# Fitting a nanobody to the helical face of a UPF0122 protein

The surface this nanobody covers is mostly helical. Near the target's N-terminus, aromatic side chains and a glycine form a hydrophobic patch with charged residues at its edges, and a helical stretch much later in the chain adds a more polar strip. The target is UPF0122 protein J5906_01910, from Acidaminococcaceae.

Target sequence: MAANDFNDRIRFGSLYETYGALLTKKQQQCLELYFCEDCSLAEVAEEMQVSRQAVHDLLKRVEQTLEHYEKILGFLLRMEKTRKLTEEAEAILDRAEKKQDYKELNRLREILVKLQETQES

Starting nanobody: EVQLVESGGGVVQPGGSLRLSCAASGFGSRPLSSYWYRQAAGIERELIASISGKGFKAYADSVKGRFTISRDNSENTMYLQMNSLRAEDTGLYYCVKYVPSGRGPGVYREVWGQGTLVTVSS

Computed backbone of the complex, before any changes:
């Protein structure tokens, strides 16, 4: 497993949520034993009947494969952009409702255009 | 109304164990990414563990190998099993989840519990 930083491991989990179905069953089994069931490398190696180094190498290659899918497809990035735009739109609506002040409607229209562009890219 | 309530904190000796619980109410049944943070006095909050919707777990280096995050979807409860506790683990422990904001479909906000105090001292 090449993810050494906590934030990198969180990102790896997000990539697995997004693209995990594209992995082989062997790859999925390895990740799930290691990350979901808290098995050590030695325990994963024993369960899968391979060496500890083979488990480590498999985890590293799977991480690279998932990053490659994201580089090509960009679904995780697109979902994050959508979340941020939606949060800003909600904040604008909230202020408009509370103050009955509609000066930010042009920004809201811009957000709607950006949301369309995010889905079409 | 959605709420998170932590429990299970207390005073333990170094090397001891505690199990924290985070009970969620008002959430839907679909498991969502959830988090444990801690805060020692005078220090910023530290993200220490996460569990994704599919169960993918991640841990900060400071707790890896000693803490285990888990979830019971039937009880809508998340847990943090803390083993081999050290004095530096002392602090206020919070759970965090995303929830619908109630202001429209697809709008989410973070919900924080009030925290549960863990004190590790001899």
């Amino acid at each position: 497993m090449a993810a050494n930083d906590f934030n990198d491991r969180i990102r790896f989990g997000s990539l697995y949520e997004t693209y995990g179905a594209l992995l082989t069953k062997k790859q999925q089994q390895c990740l799930e034993l290691y990350f979901c069931e808290d098995c050590s490398l030695a325990e994963v190696a024993e369960e899968m009947q391979v060496s500890r180094q083979a488990v480590h190498d498999l985890l590293k290659r799977v991480e690279q494969t998932l990053e490659h899918y994201e580089k090509i497809l960009g679904f995780l990035l697109r979902m994050e952009k959508t979340r941020k735009l939606t949060e800003e739109a909600e904040a604008i609506l909230d202020r408009a409702e509370k103050k009955q002040d509609y000066k930010e409607l042009n920004r809201l229209r811009e957000i709607l255009v950006k949301l369309q562009e995010t889905q079409e890219s | 109304e959605v709420q998170l309530v932590e429990s299970g904190g207390g005073v333990v000796q170094p090397g001891g164990s505690l199990r924290l619980s985070c009970a969620a109410s008002g959430f839907g049944s679909r498991p969502l990414s959830s988090y444990w943070y801690r805060q020692a006095a005078g220090i910023e909050r530290e993200l220490i563990a996460s569990i994704s919707g599919k169960g993918f777990k991640a841990y900060a280096d400071s707790v890896k190998g000693r803490f285990t995050i888990s979830r019971d979807n039937s009880e809508n409860t998340m847990y943090l099993q803390m083993n081999s506790l050290r004095a530096e683990d002392t602090g206020l422990y919070y759970c965090v989840k995303y929830v619908p904001s109630g202001r429209g479909p697809g709008v989410y906000r973070e919900v924080w519990g009030q925290g549960t105090l863990v004190t590790v001292s001899s």

Every structure and binding effect here is a prediction, and none has been measured. Numbering runs sequentially along each chain, without an antibody scheme.

At the start, the binder's CDR2 makes most of the contacts. Its F56 lies against target F12, G13, Y16, F35 and C36, its S52 and K54 hydrogen-bond to target E17, and its K57 pairs with target D38. Framework residues L47 and A60 cover target F6, while CDR3 reaches target T86, E90 and D94. Each candidate is built on the working design, meaning the best so far, and compared with it. All mutations are in the binder.

## Candidate 1: G106T + Y108F

It would seem that G106T + Y108F leaves predicted affinity about where it was. In CDR3, G106 has no steady partner, and threonine only grazes target T86. Position 108 loses its hydroxyl and goes from brushing target E87 to resting against R83. These modest contacts bring no clear benefit, so the working design stays.

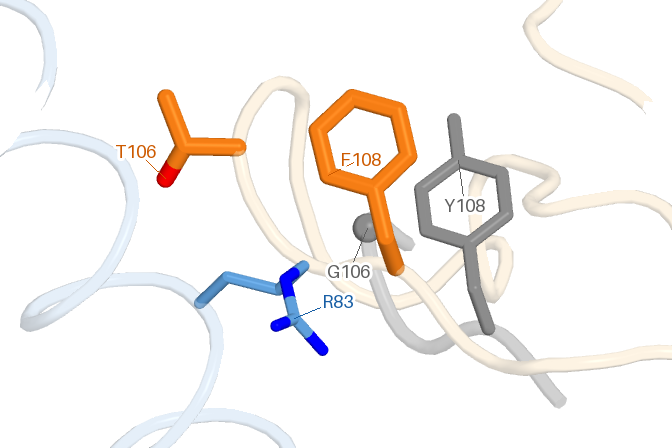
G106T + Y108F beside target R83, with old side chains in gray, new ones in orange and target residues in blue. Throughout, dashed lines are the polar contacts of just the one model drawn; the text counts only contacts that most of the models share.

## Candidate 2: G55W + V107H

In the G55W + V107H variant, predicted recognition of the target is far poorer. Beforehand, CDR2's G55 lightly touches target E17, F35 and C36, and CDR3's V107 sits on target T86. Afterward the binder cannot be placed reliably. Tryptophan may be too large for the glycine's space, but this pair cannot separate the two effects. Neither mutation is kept.

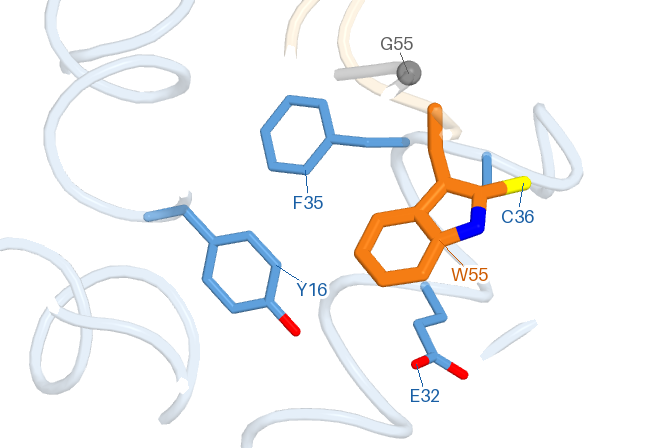
G55W with target Y16, E32, F35 and C36.

## Candidate 3: S52Q + K54H

For this binder, S52Q + K54H is roughly binding-neutral in the prediction. S52 hydrogen-bonds to target E17, whereas the longer glutamine lies over target G13 and bonds to S14 and the backbone of I10. Histidine at 54 contacts target Y16 and E17 but lacks the lysine's backbone hydrogen bond to E17. It looks like an even trade, and the working design is unchanged.

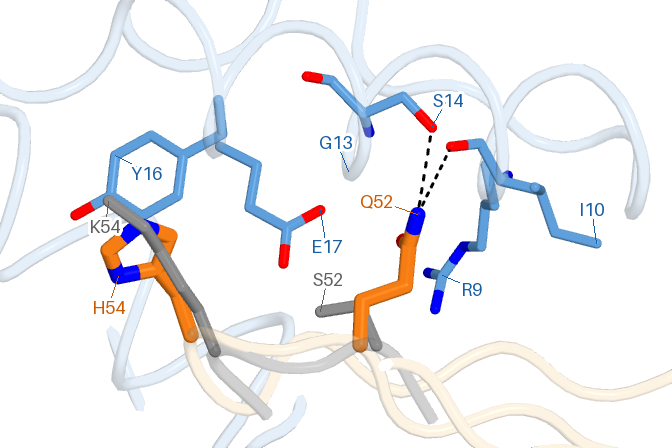
S52Q + K54H with target R9, I10, G13, S14, Y16 and E17.

## Candidate 4: G53T

If we introduce G53T, what we expect to see is steady binding. This CDR2 glycine only skims target E17, while threonine leans on it and forms a hydrogen bond. Binder K57 also gains a backbone hydrogen bond to target R9. The new bonds may merely repay the cost of taking polar groups out of water. We keep the glycine.

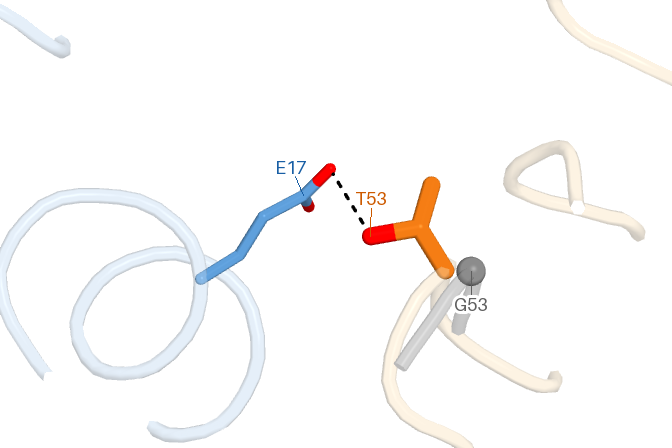
G53T next to target E17.

## Candidate 5: Y98D

It would seem that Y98D leaves predicted affinity higher. Neither tyrosine nor aspartate at this CDR3 position holds a steady contact with the target, so the contacts do not explain the gain. An effect on the loop's shape or charge is possible. Y98D enters the working design.

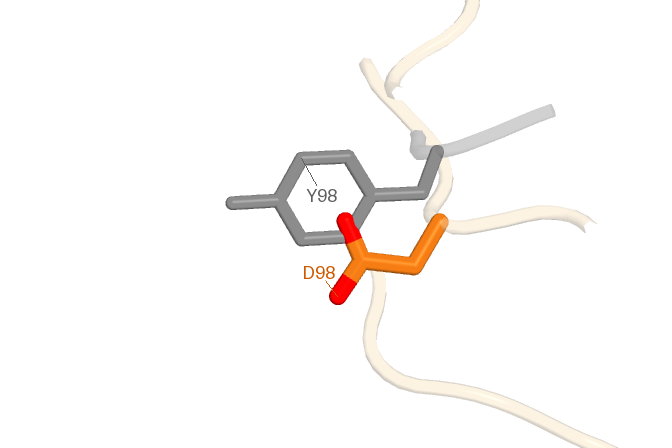
Y98D, with no target residue close enough to be drawn.

## Candidate 6: K57Y

In the K57Y variant, modelled recognition is poorer. The lysine forms a salt bridge with target D38, a main-chain hydrogen bond with F35 and a bond to the backbone of C36. Tyrosine lies against target C36 and D38, hydrogen-bonds to D38 and makes a backbone bond to R9, but the charge pair and the F35 link are gone. A neutral hydroxyl is probably a poor substitute for a positive charge here. K57 stays.

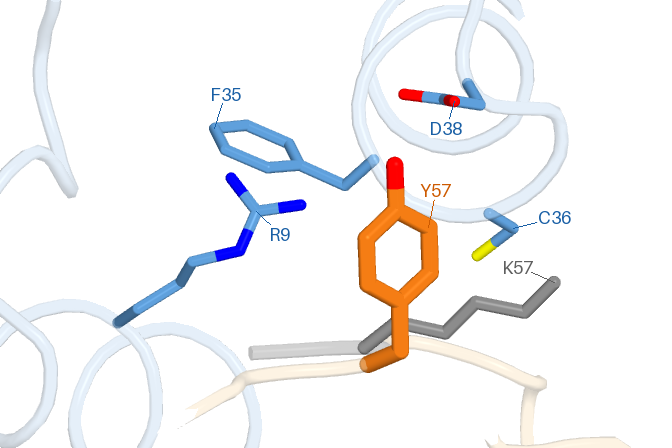
K57Y among target R9, F35, C36 and D38.

## Candidate 7: G55H + F56I

For this binder, G55H + F56I severely hinders predicted binding. In the working design, F56 fits against target F12, G13, Y16 and F35, with G55 at the edge of that patch. The variant has no dependable docking arrangement. Added bulk at 55, loss of the flat ring at 56, or both could be responsible. The pair is dropped.

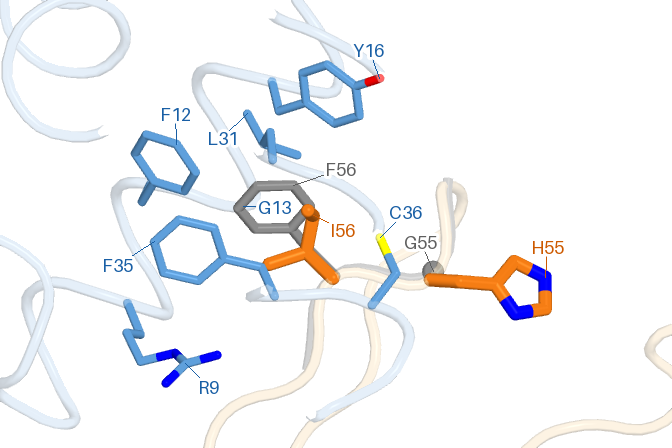
G55H + F56I with target R9, F12, G13, Y16, L31, F35 and C36.

## Candidate 8: F56Y

If we introduce F56Y, what the prediction shows is looser binding. The ring still meets target F12, G13 and F35, and it now touches R9 and hydrogen-bonds to its backbone, but contact with Y16 is lost. My reading is that accommodating the hydroxyl shifts the ring within a patch better suited to plain phenylalanine. F56 is retained.

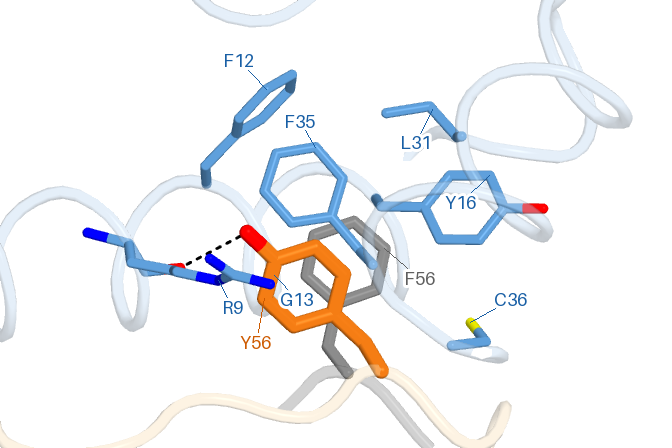
F56Y with target R9, F12, G13, Y16, L31, F35 and C36.

## Candidate 9: K54H + K57Y

It would seem that K54H + K57Y leaves computed affinity lower. H54 preserves the lysine's contacts with target Y16 and E17 and adds a hydrogen bond to E17. Y57 again gives up the salt bridge to target D38 and the main-chain bond to F35, and binder A58 loses touch with target R9. Since K57Y alone is also unfavorable, it is the likelier cause. Neither mutation is carried forward.

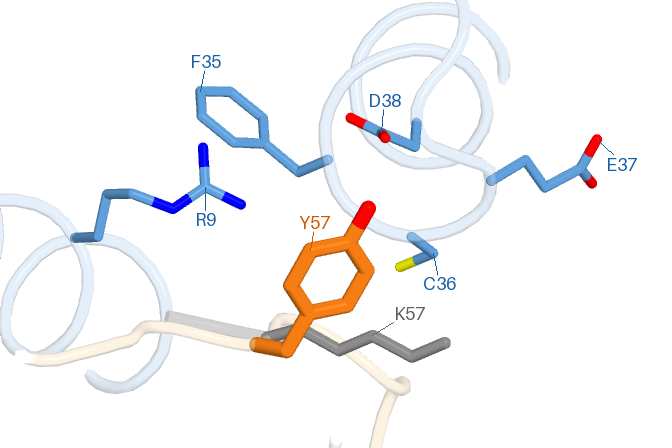
K57Y with target R9, F35, C36, E37 and D38.

## Candidate 10: G55Y

In the G55Y variant, predicted recognition is far poorer. Where glycine sits lightly against target E17, F35 and C36, tyrosine yields no trustworthy complex. This time the change at 55 stands alone, and it agrees with the pairs containing tryptophan or histidine there. The loop probably lacks room for a ring, or needs a backbone turn that glycine adopts easily. G55 stays.

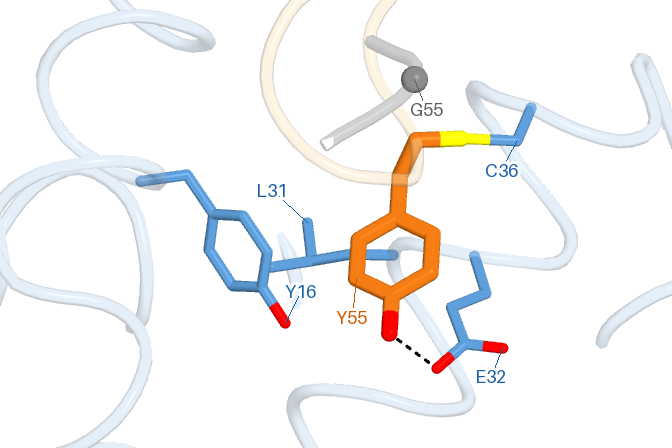
G55Y with target Y16, L31, E32 and C36.

## Candidate 11: S52G + S101R

For this binder, S52G + S101R is predicted to help binding. Glycine at 52 gives up the serine's hydrogen bond to target E17. In CDR3, S101 has no steady partner, but arginine reaches target E90 and forms a salt bridge, while binder R103 loses the one it has with E90 in the working design. Binder P105 and Y108 also settle against target M79 and R83, respectively.

A better-seated CDR3 is a plausible explanation, although neither mutation is tested alone. Both join the working design.

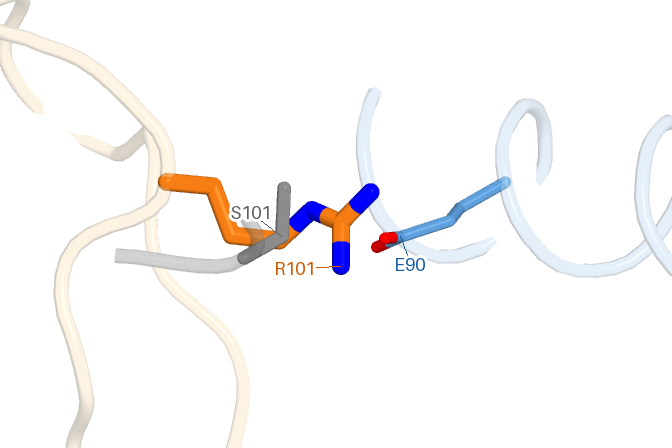
S101R beside target E90.

## Candidate 12: K54Y + K57Y

If we introduce K54Y + K57Y, what we expect is much looser binding. Y54 stays against target Y16 and E17 but loses the backbone hydrogen bond to E17, and Y57 forfeits the D38 salt bridge and the F35 main-chain bond. Binder F56 slips from target Y16 toward C36, and binder P105 leaves target M79.

New contacts, from binder S33 to target E17 and binder E110 to target R83, apparently cannot compensate. Disturbing both flanks of F56 may unseat the loop, and the pair is set aside.

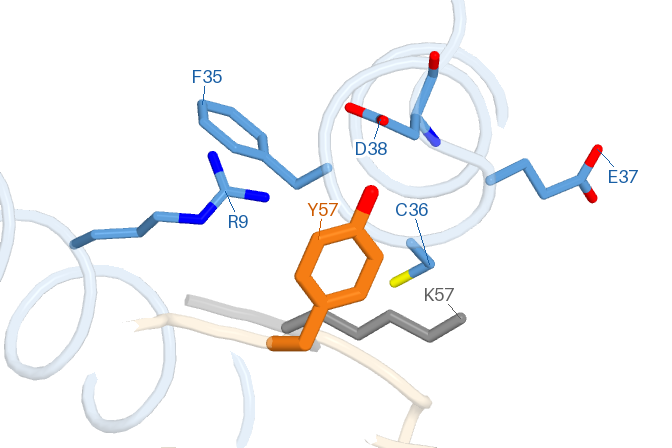
The K57Y half of the pair, with target R9, F35, C36, E37 and D38.

## Candidate 13: Y59I + R103Y

It would seem that Y59I + R103Y leaves predicted affinity higher. By now CDR2's Y59 only grazes target F6 and D38, and isoleucine keeps just the light touch on F6. R103 has no steady contact left, whereas tyrosine lies along target T86 and E90 and hydrogen-bonds to E90. Binder A58 gains target I10, though binder P105 and Y108 lose their packing against target M79 and R83.

With R101 already supplying a charge for E90, a ring with a polar tip may suit position 103 better, but the credit cannot be divided. Both mutations are carried forward.

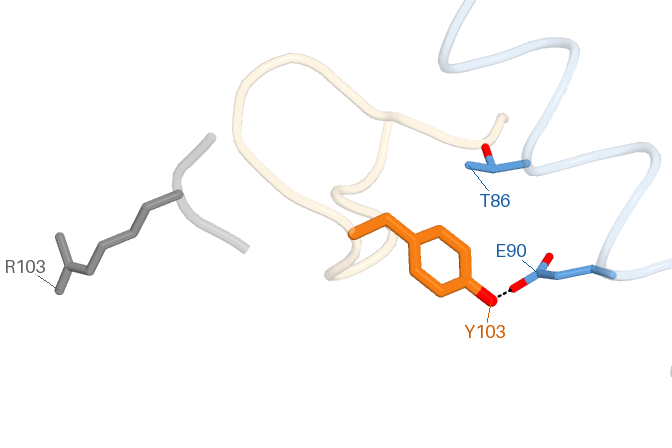
R103Y with target T86 and E90, the old binder laid onto the new pose.

## Candidate 14: F56Y + K57V

In the F56Y + K57V variant, modelled recognition is far poorer. F56 in the working design touches target R9, F12, G13, Y16, L31 and F35, while K57 ties the loop to target R9, F35 and D38. No reliable placement emerges for the variant. F56Y is already unfavorable alone, and a short, uncharged valine cannot form the salt bridge, so the costs may compound. Neither is kept.

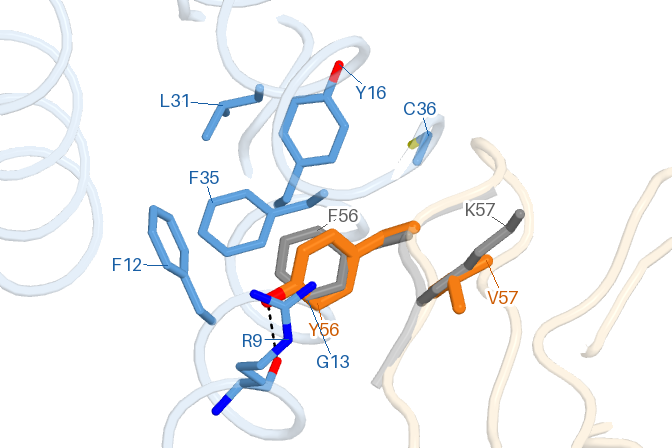
F56Y + K57V with target R9, F12, G13, Y16, L31, F35 and C36.

## Candidate 15: K54R + Y108W

For this binder, K54R + Y108W is computed to be about binding-neutral. Arginine keeps the lysine's contacts with target Y16 and E17, adds a hydrogen bond to the Y16 backbone and reaches G20. Tryptophan rests on target M79 and R83, where tyrosine only brushes R83 and E87. The added contact brings no clear gain, for reasons the structure does not reveal, and the working design stands.

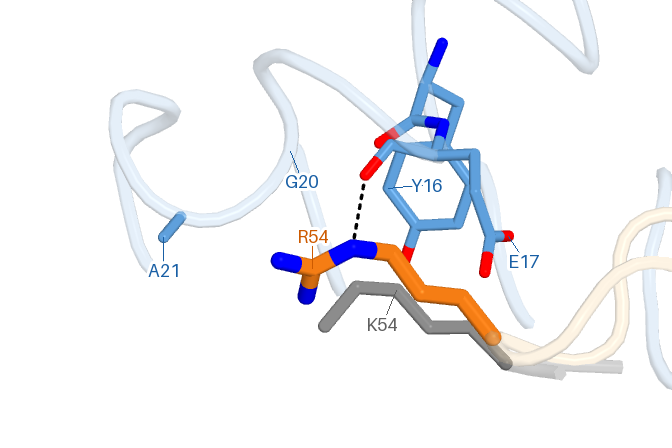
K54R with target Y16, E17, G20 and A21.

## Candidate 16: K57M + A58W

If we introduce K57M + A58W, what the prediction shows is much looser binding, with no credible bound arrangement. Methionine has much of lysine's length but no charge to offer target D38. A58 is tucked against target F6, R9 and I10, where tryptophan probably cannot fit. Either change could account for the loss, and both are discarded.

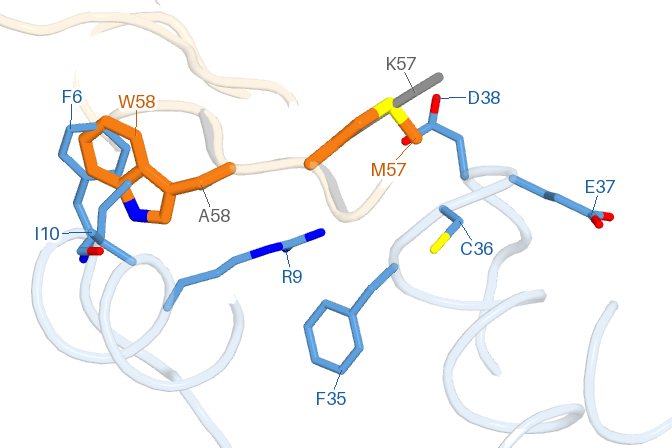
K57M + A58W laid onto the earlier design's pose, with target F6, R9, I10, F35, C36, E37 and D38.

## The final design

The best design is candidate 13, which carries S52G + Y59I + Y98D + S101R + R103Y. Its predicted binding is far better than that of the start, and its interface is modelled with confidence.

Final nanobody: EVQLVESGGGVVQPGGSLRLSCAASGFGSRPLSSYWYRQAAGIERELIASIGGKGFKAIADSVKGRFTISRDNSENTMYLQMNSLRAEDTGLYYCVKDVPRGYGPGVYREVWGQGTLVTVSS

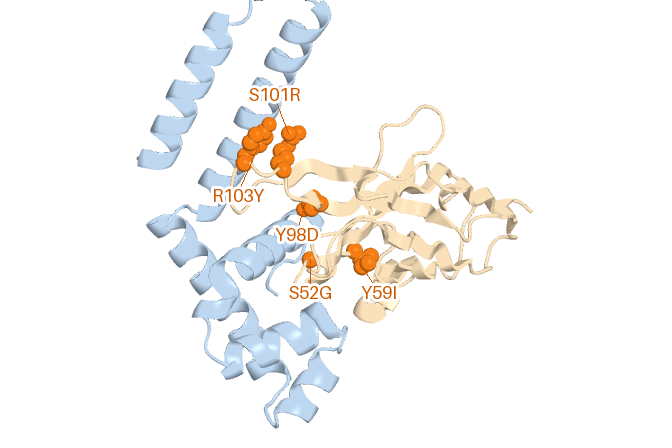
The whole final complex, with the target in pale blue, the binder in pale orange and side chains that differ from the start as orange spheres.

## What this target wants from a binder

The predictions favor keeping binder residues 55 to 58 intact. That means glycine at 55, phenylalanine at 56 on the patch around target F12, Y16 and F35, and lysine at 57 to pair with target D38 while its main chain bonds to F35. Small A58, changed only as part of a pair, joins L47 and A60 in covering target F6.

Binder positions 52 to 54, near target E17, are more forgiving. Glutamine or glycine at 52, threonine at 53, and histidine or arginine at 54 all appear in candidates with no clear predicted loss. In CDR3, the favored design offers R101 and Y103 to the helix around target T86 and E90, although each arrives with a CDR2 mutation. It also has D98, whose benefit the contacts leave unexplained.

The predictions argue against a ring at 55, an added hydroxyl at 56, an uncharged residue at 57 and probably bulk at 58. They favor preserving that close CDR2 fit over adding hydrogen bonds or packing around it.